Replacements in a minibinder against a Streptomyces UTRA domain

The binder covers an exposed strand of the target, a UTRA domain-containing protein from an unclassified Streptomyces, along with the neighbouring strand and helical surface. An 87-residue minibinder, it meets this surface with its second helix and fourth strand. All structures and binding outcomes here are computed rather than measured.

Target sequence: MAERLAIEPGSAVMKTEYVFLADGQPIQSSVSYEPLDLTEGAEIELPEEGRYTNTGVITRMDAIDVHITRVSEEVTIRPPRAAESDLLQIEPGVHVFHIRRTFSTDERPVETADIIIPGDRYSLTYEFRVTDEDDPATV

Starting binder sequence: KLKVDIEITFLDEEPNEEEFKELVKGLEEILKKYSDDYEIKQLNDKKVSAEFEIDEDDIYFWKQDLMNMMLSMGGPFKAKKETYNEN

Predicted complex (target, then binder):
Amino acid sequence: MAERLAIEPGSAVMKTEYVFLADGQPIQSSVSYEPLDLTEGAEIELPEEGRYTNTGVITRMDAIDVHITRVSEEVTIRPPRAAESDLLQIEPGVHVFHIRRTFSTDERPVETADIIIPGDRYSLTYEFRVTDEDDPATV
Amino acid sequence: KLKVDIEITFLDEEPNEEEFKELVKGLEEILKKYSDDYEIKQLNDKKVSAEFEIDEDDIYFWKQDLMNMMLSMGGPFKAKKETYNEN
């Protein structure tokens, strides 16, 4: 994590775990890491508390004048781990996308995430965004 | 408009020339949908890169096409993608 966030090893980070659903079906999991020195003492320090609850990373960071201008994504395809299959209810033989995503300003990384999407449900991610949520947090 | 830099690396130790050509062809077919002026470069026998501009409204369609291509080809690939604003 420290390398992906360009911070000193052992630096404090906020770790947040999400599972996203569409029509009751898991479509994605995410583990997100944010440097605490960036959000420390701000209303947004705890992503699921305060007035920005249920907003995306981009919106939360904009609220403290941290403007994301760059998204880096590394995408691989692999078989799911057992825990991922259990969490996301993945059928046998279905592979997952593993996405390592980093949001950055012009000056620094501000959030990095490990995202797991079952390969047979990737189109549902788009449908969820269009119908259920207009948050532009993902590019 | 957003700028996109993408690099796809074929992960097998031995080059598969036919599979690599299929990857490059598939990538170009996708890019034609989203850009009138894209650049594709073969960096070596395992890597291809592309640079292009895309309408912000097309980002999710582009990502969907890329992911579907990777899935259909069986996934010995790593795709690194940078998306950003430029003045």
């Amino acid at each position: 994590m420290a390398e992906r966030l360009a911070i000193e090893p052992g630096s404090a980070v906020m770790k947040t775990e999400y599972v996203f659903l569409a029509d009751g079906q898991p479509i994605q999991s995410s583990v997100s890491y944010e440097p605490l020195d960036l959000t420390e003492g701000a209303e947004i320090e705890l992503p699921e508390e305060g007035r920005y609850t249920n907003t995306g990373v981009i919106t939360r960071m904009d609220a403290i004048d941290v403007h994301i201008t760059r998204v880096s994504e590394e995408v691989t395809i692999r078989p799911p781990r057992a825990a991922e299959s259990d969490l996301l209810q993945i059928e046998p033989g279905v592979h997952v996308f593993h996405i390592r995503r980093t949001f950055s300003t012009d000056e620094r990384p501000v959030e990095t995430a490990d995202i797991i999407i079952p390969g047979d449900r990737y189109s549902l991610t788009y449908e969820f965004r269009v119908t259920d949520e207009d948050d532009p947090a993902t590019v | 408009k957003l700028k996109v830099d993408i690099e796809i690396t074929f992960l097998d130790e031995e080059p598969n020339e036919e599979e690599f050509k299929e990857l490059v062809k598939g990538l170009e077919e996708i890019l034609k949908k989203y850009s009138d002026d894209y650049e594709i470069k073969q960096l070596n026998d395992k890597k291809v890169s592309a640079e292009f501009e895309i309408d912000e409204d097309d980002i999710y369609f582009w990502k969907q096409d890329l992911m579907n291509m990777m899935l259909s080809m069986g996934g010995p690939f790593k795709a690194k993608k940078e998306t950003y604003n430029e003045n």

Every replacement is in the binder. Each mutant is made from, and compared with, the incumbent, meaning the best design so far.

Is any binding penalty predicted from Glu82Asp/Tyr84Glu?

Result: Yes, a penalty. On the binder's strand, Glu82 forms a salt bridge with target Arg70 and hydrogen-bonds to target Ser72, while Tyr84 rests against the same arginine. Neither new residue keeps a steady contact, and the binder sits differently. Aspartate may be too short, and glutamate lacks the ring's broad face. The starting design stays.

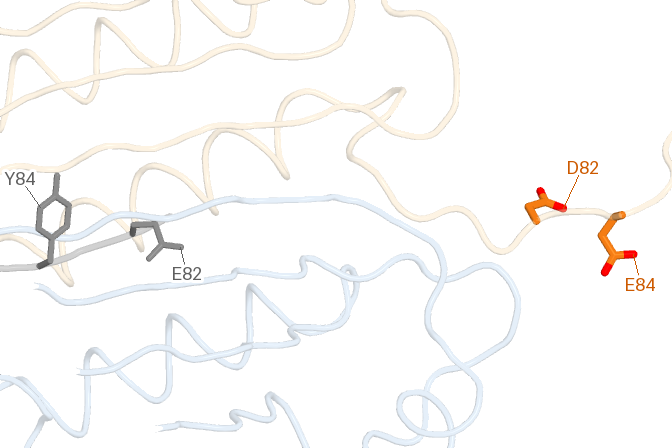
Glu82Asp/Tyr84Glu, with the old binder laid onto the new pose, old side chains gray and new ones orange; target residues, blue in close-ups, are too distant to be drawn. These views use one predicted model apiece and draw its polar contacts as dashes; some don't hold up in repeat predictions, and the text doesn't count them.

Is Ile59Asn/Phe77Leu predicted to be favourable or unfavourable for binding?

Result: Neither; it looks neutral. Helix position 59 has no steady target contact either way. On the strand, Phe77 only grazes target Val75 and Thr76, and leucine grazes these and Ile77. The mutant is set aside.

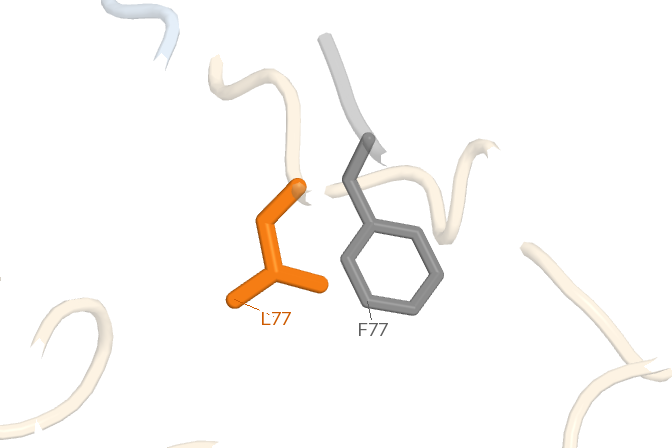
Phe77Leu, with no target residue near enough to be drawn.

What is the expected effect of Phe77Met/Lys78Arg on binding?

Result: It is expected to enhance binding. Met77 brushes the same target residues as leucine does. Arg78, like lysine, lies against target Glu74 and Thr76 and forms a salt bridge with the glutamate. Such similar contacts do not explain the gain. Both replacements enter the incumbent.

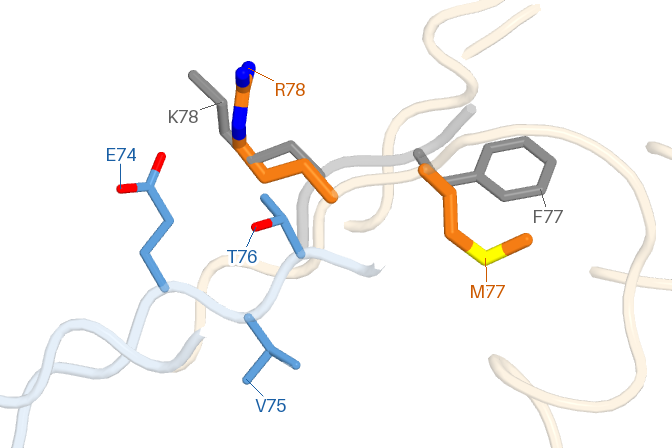
Phe77Met/Lys78Arg beside target Glu74, Val75 and Thr76.

Does Tyr60Asn/Glu82Ile carry a predicted binding penalty?

Result: Yes, it does. Tyr60, on the binder's helix, lies against target Tyr126 and Arg129; the smaller asparagine keeps only Tyr126. Ile82 touches target Arg70 but can form neither the salt bridge nor the hydrogen bond to Ser72. Either loss could matter, and the incumbent stands.

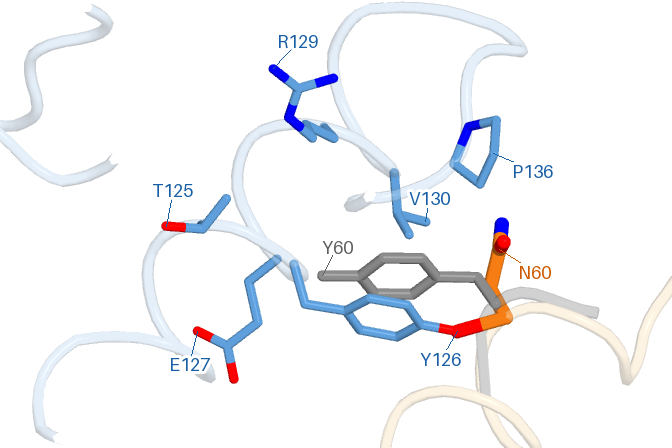
Tyr60Asn with target residues including Tyr126, Arg129 and Val130.

State whether Tyr60Phe/Asn85Glu is favourable or unfavourable for predicted binding.

Result: Neither. Phe60 preserves the contacts with target Tyr126 and Arg129, suggesting that the hydroxyl is dispensable here. At the strand's end, Glu85 keeps asparagine's backbone hydrogen bond to target Thr69 and adds packing there, to no evident benefit. Neither replacement is kept.

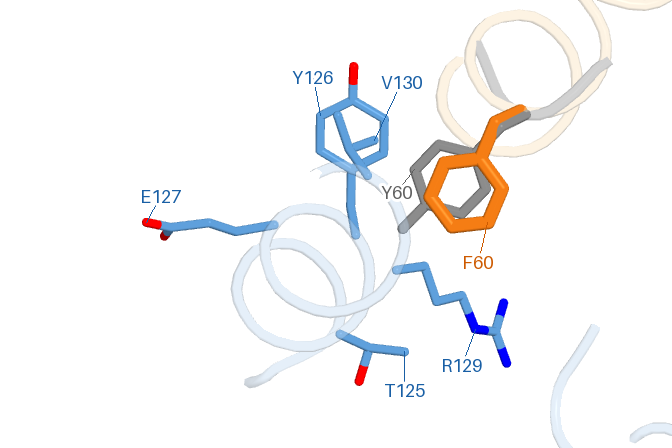
Tyr60Phe with target residues including Tyr126 and Arg129.

How is Tyr60Gln/Glu82Asn expected to affect binding?

Result: It is expected to diminish binding. Gln60 loses steady contact with the target. Asn82 still hydrogen-bonds to target Ser72 but has no charge to pair with Arg70. Since both positions again change together, their effects cannot be separated. The incumbent stays.

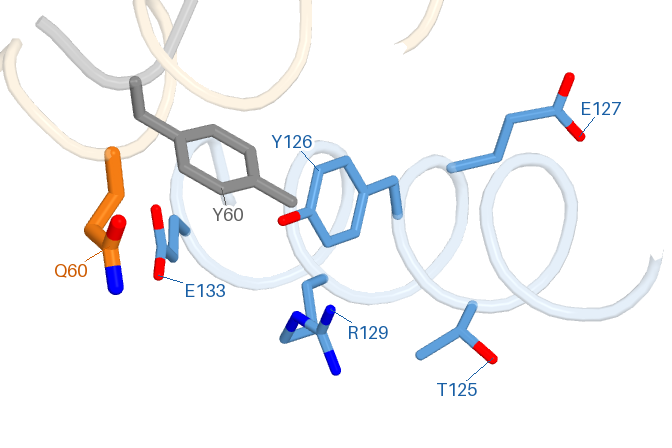
Tyr60Gln with target residues including Tyr126 and Arg129.

Any predicted binding penalty from Asp57Arg/Lys81Ile?

Result: None; it's a bonus. Helix position 57 makes no steady target contact before or after. Ile81 gives up lysine's salt bridge with target Glu73 but keeps the backbone hydrogen bond. Beta-branched isoleucine may steady the strand, though the contacts do not account for the gain. Both replacements are carried forward.

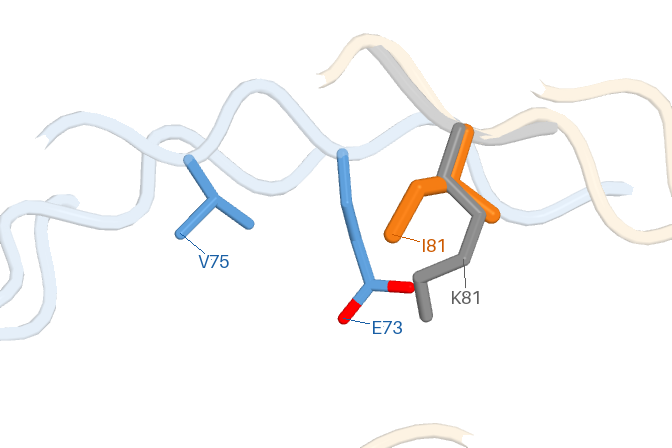
Lys81Ile beside target Glu73 and Val75.

Do the predictions make Lys80Met/Tyr84Leu favourable or unfavourable for binding?

Result: Neither; it looks neutral. Met80 settles against target Glu74, which lysine only brushes in the incumbent. Leu84 takes over tyrosine's packing on target Arg70, so a ring seems unnecessary there. Elsewhere, binder Tyr60 loses contact with target Tyr126. The mutant is not adopted.

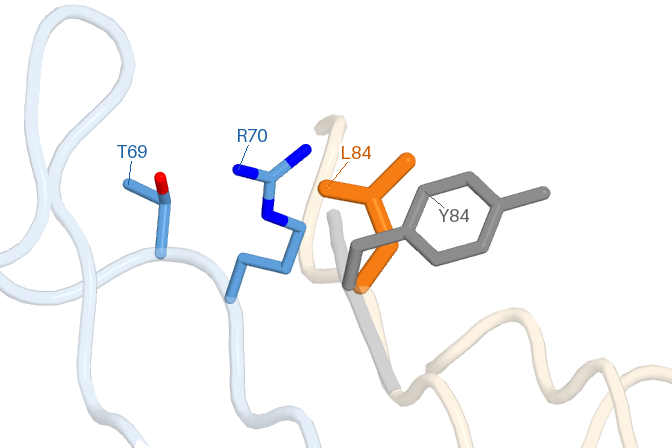
Tyr84Leu beside target Thr69 and Arg70.

What is the expected effect of Tyr60Leu/Tyr84Ile on binding?

Result: Essentially none is expected. In the incumbent, Tyr60 rests on target Tyr126 and hydrogen-bonds to its backbone; leucine leans on target Arg129 instead. Ile84 still covers target Arg70. Binder Glu82 loses its salt bridge, so that bridge alone may not explain the earlier penalties. The incumbent holds.

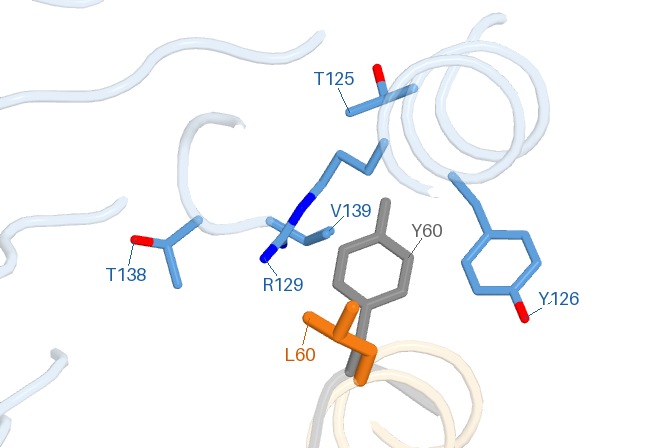
Tyr60Leu with target residues including Tyr126, Arg129 and Val139.

Is a binding penalty predicted from Met67Phe/Ala79Phe?

Result: None, and no bonus either. From the helix, Met67 reaches a hydrophobic patch formed by target Phe97, Ile99 and Tyr122; phenylalanine keeps these and adds Val75. Phe79 retains alanine's backbone hydrogen bond to target Val75. The extra bulk appears tolerated, but is not kept.

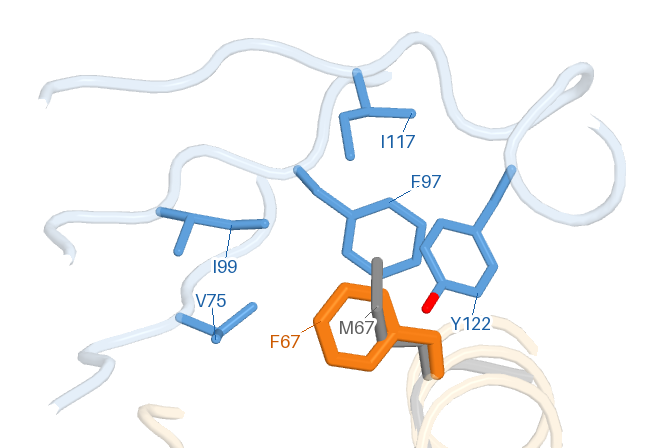
Met67Phe among target residues including Val75, Phe97, Ile99 and Tyr122.

State whether Ile59Gln/Arg78Phe is predicted to be favourable or unfavourable for binding.

Result: Neither. Gln59 loses isoleucine's faint touch on target Val139. Phe78 lies on target Glu74 and Thr76 as arginine does, but without the salt bridge, which suggests that charge is optional here. The incumbent is unchanged.

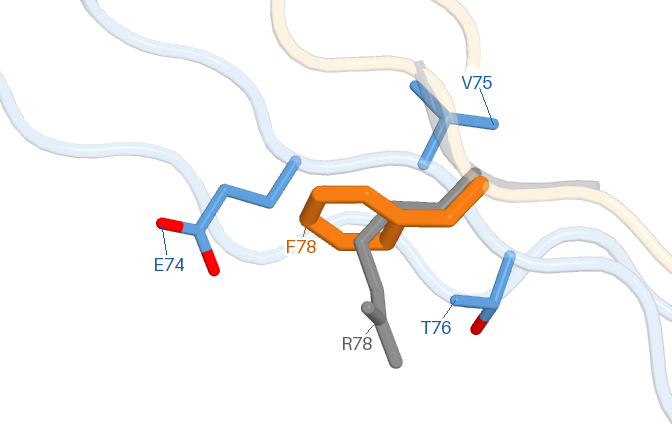
Arg78Phe beside target Glu74, Val75 and Thr76.

What is Ala79Pro/Asn85Asp expected to do to binding?

Result: It is expected to diminish binding greatly. Pro79 keeps a backbone hydrogen bond to target Val75 and now presses against it, while Asp85 keeps the bond to target Thr69. Proline has no amide hydrogen and restricts the backbone, so it may strain the strand pairing, but the aspartate could contribute too. The mutant is dropped.

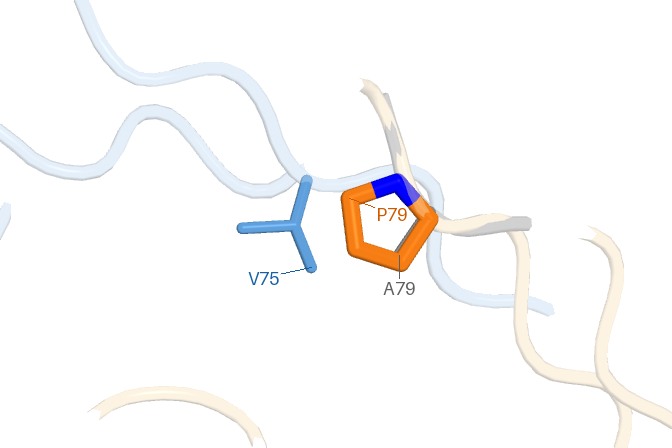
Ala79Pro beside target Val75.

Any predicted binding penalty from Arg78Ile/Thr83Val?

Result: None, and no bonus either. Ile78 covers target Glu74 and Thr76 without arginine's salt bridge, again suggesting that packing suffices. Val83, shaped much like threonine, keeps the backbone hydrogen bond to target Val71. Neither is carried forward.

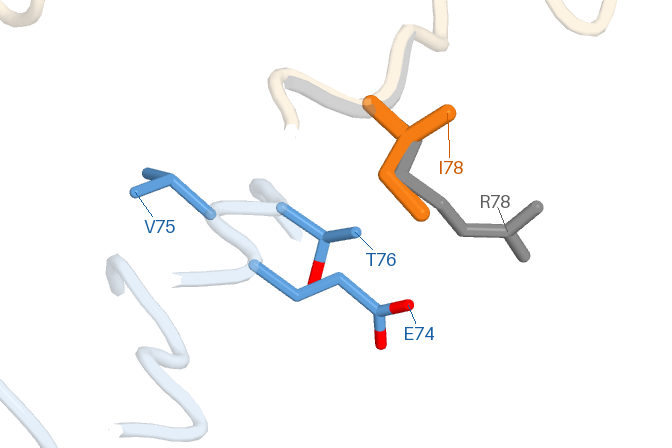
Arg78Ile beside target Glu74, Val75 and Thr76.

Is Leu71Met/Asn85Tyr favourable or unfavourable for modelled binding?

Result: Neither; it looks neutral. On the helix, Met71 meets target Ile77 and Phe97 just as leucine does, one hydrophobic side chain standing in for another. Tyr85 keeps the backbone bond to target Thr69 and, like glutamate earlier, adds packing on that residue alone. The incumbent remains.

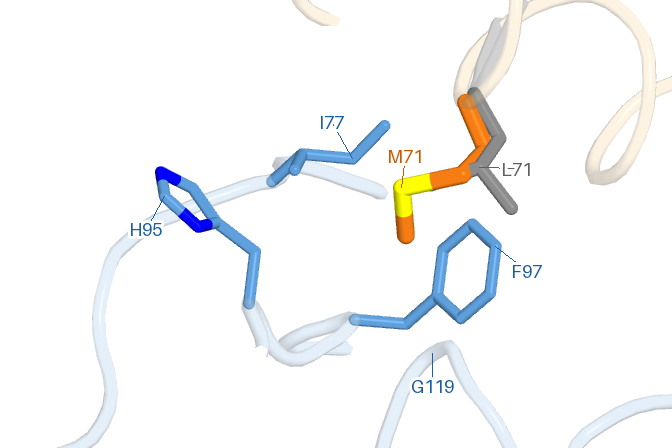
Leu71Met with target residues including Ile77 and Phe97.

What is the expected effect of Met70Leu/Asn85Leu on binding?

Result: It is expected to enhance binding. On the helix, Met70 rests on target Val75, whereas leucine only skims Val75 and Ile77. Leu85 keeps the backbone bond and nestles among target Ile68, Thr69, Val71 and Ala137. Binder Tyr60 also gains hydrogen bonds to the backbone of target Tyr122 and Ser123. Filling the mostly hydrophobic nook at position 85 is a plausible cause, though neither replacement is tested alone. Both join the incumbent.

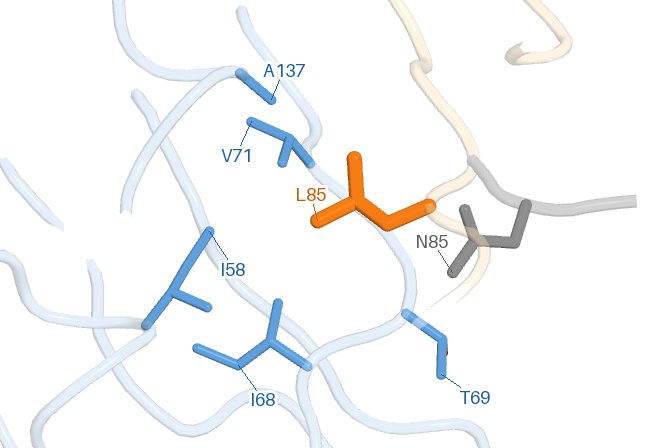
Asn85Leu among target Ile58, Ile68, Thr69, Val71 and Ala137, with the old binder laid onto the new pose.

Does Ile81Asn/Thr83Tyr bring a predicted binding penalty?

Result: Yes, a large one. The backbone hydrogen bonds to target Glu73 and Val71 persist, and Tyr83 adds packing on both residues, but binder Tyr60 loses its hold on target Tyr122 and Ser123. Asparagine favours strands less than isoleucine does, and the bulky tyrosine may shift the fit. The incumbent stays.

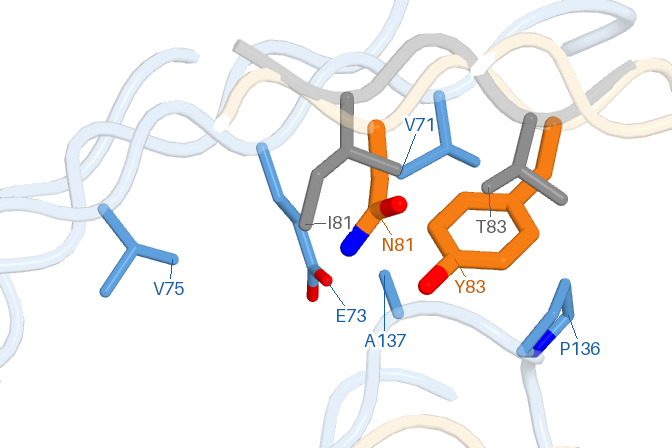
Ile81Asn/Thr83Tyr with target residues including Val71, Glu73 and Val75.

The best design overall carries Asp57Arg/Met70Leu/Phe77Met/Lys78Arg/Lys81Ile/Asn85Leu. It is predicted to bind far better than the start, with a confidently modelled interface.

Final binder sequence: KLKVDIEITFLDEEPNEEEFKELVKGLEEILKKYSDDYEIKQLNDKKVSAEFEIDERDIYFWKQDLMNMLLSMGGPMRAKIETYLEN

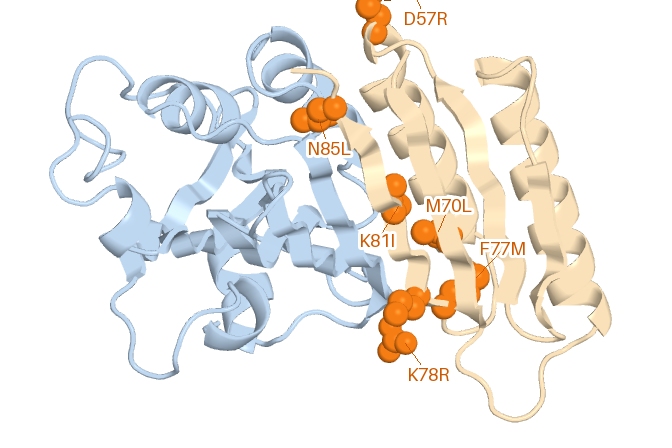
The final complex, with the target pale blue, the binder pale orange and side chains that differ from the start as orange spheres.

The predictions favour a binder whose strand pairs through positions 79, 81, 83 and 85 with the backbone of target Val75, Glu73, Val71 and Thr69. They lean toward isoleucine at 81, threonine or valine at 83, and leucine at 85. Glutamate is the safest choice at 82, facing target Arg70 and Ser72. Position 84 suits an aromatic or branched hydrophobic side chain, and 78 seems to need packing more than charge.

On the helix, the models favour hydrophobic residues at 67 and 71 against the patch around target Phe97, and tyrosine, phenylalanine or leucine at 60, near target Tyr126 and Arg129. Binder Lys63 supplies a salt bridge to target Glu73, though it is never varied.

The combinations to avoid, on these predictions, are proline at 79 with aspartate at 85, asparagine at 81 with tyrosine at 83, and loss of Glu82 together with a polar replacement at 60 or 84. Because replacements always come in pairs, each single-position preference remains an inference.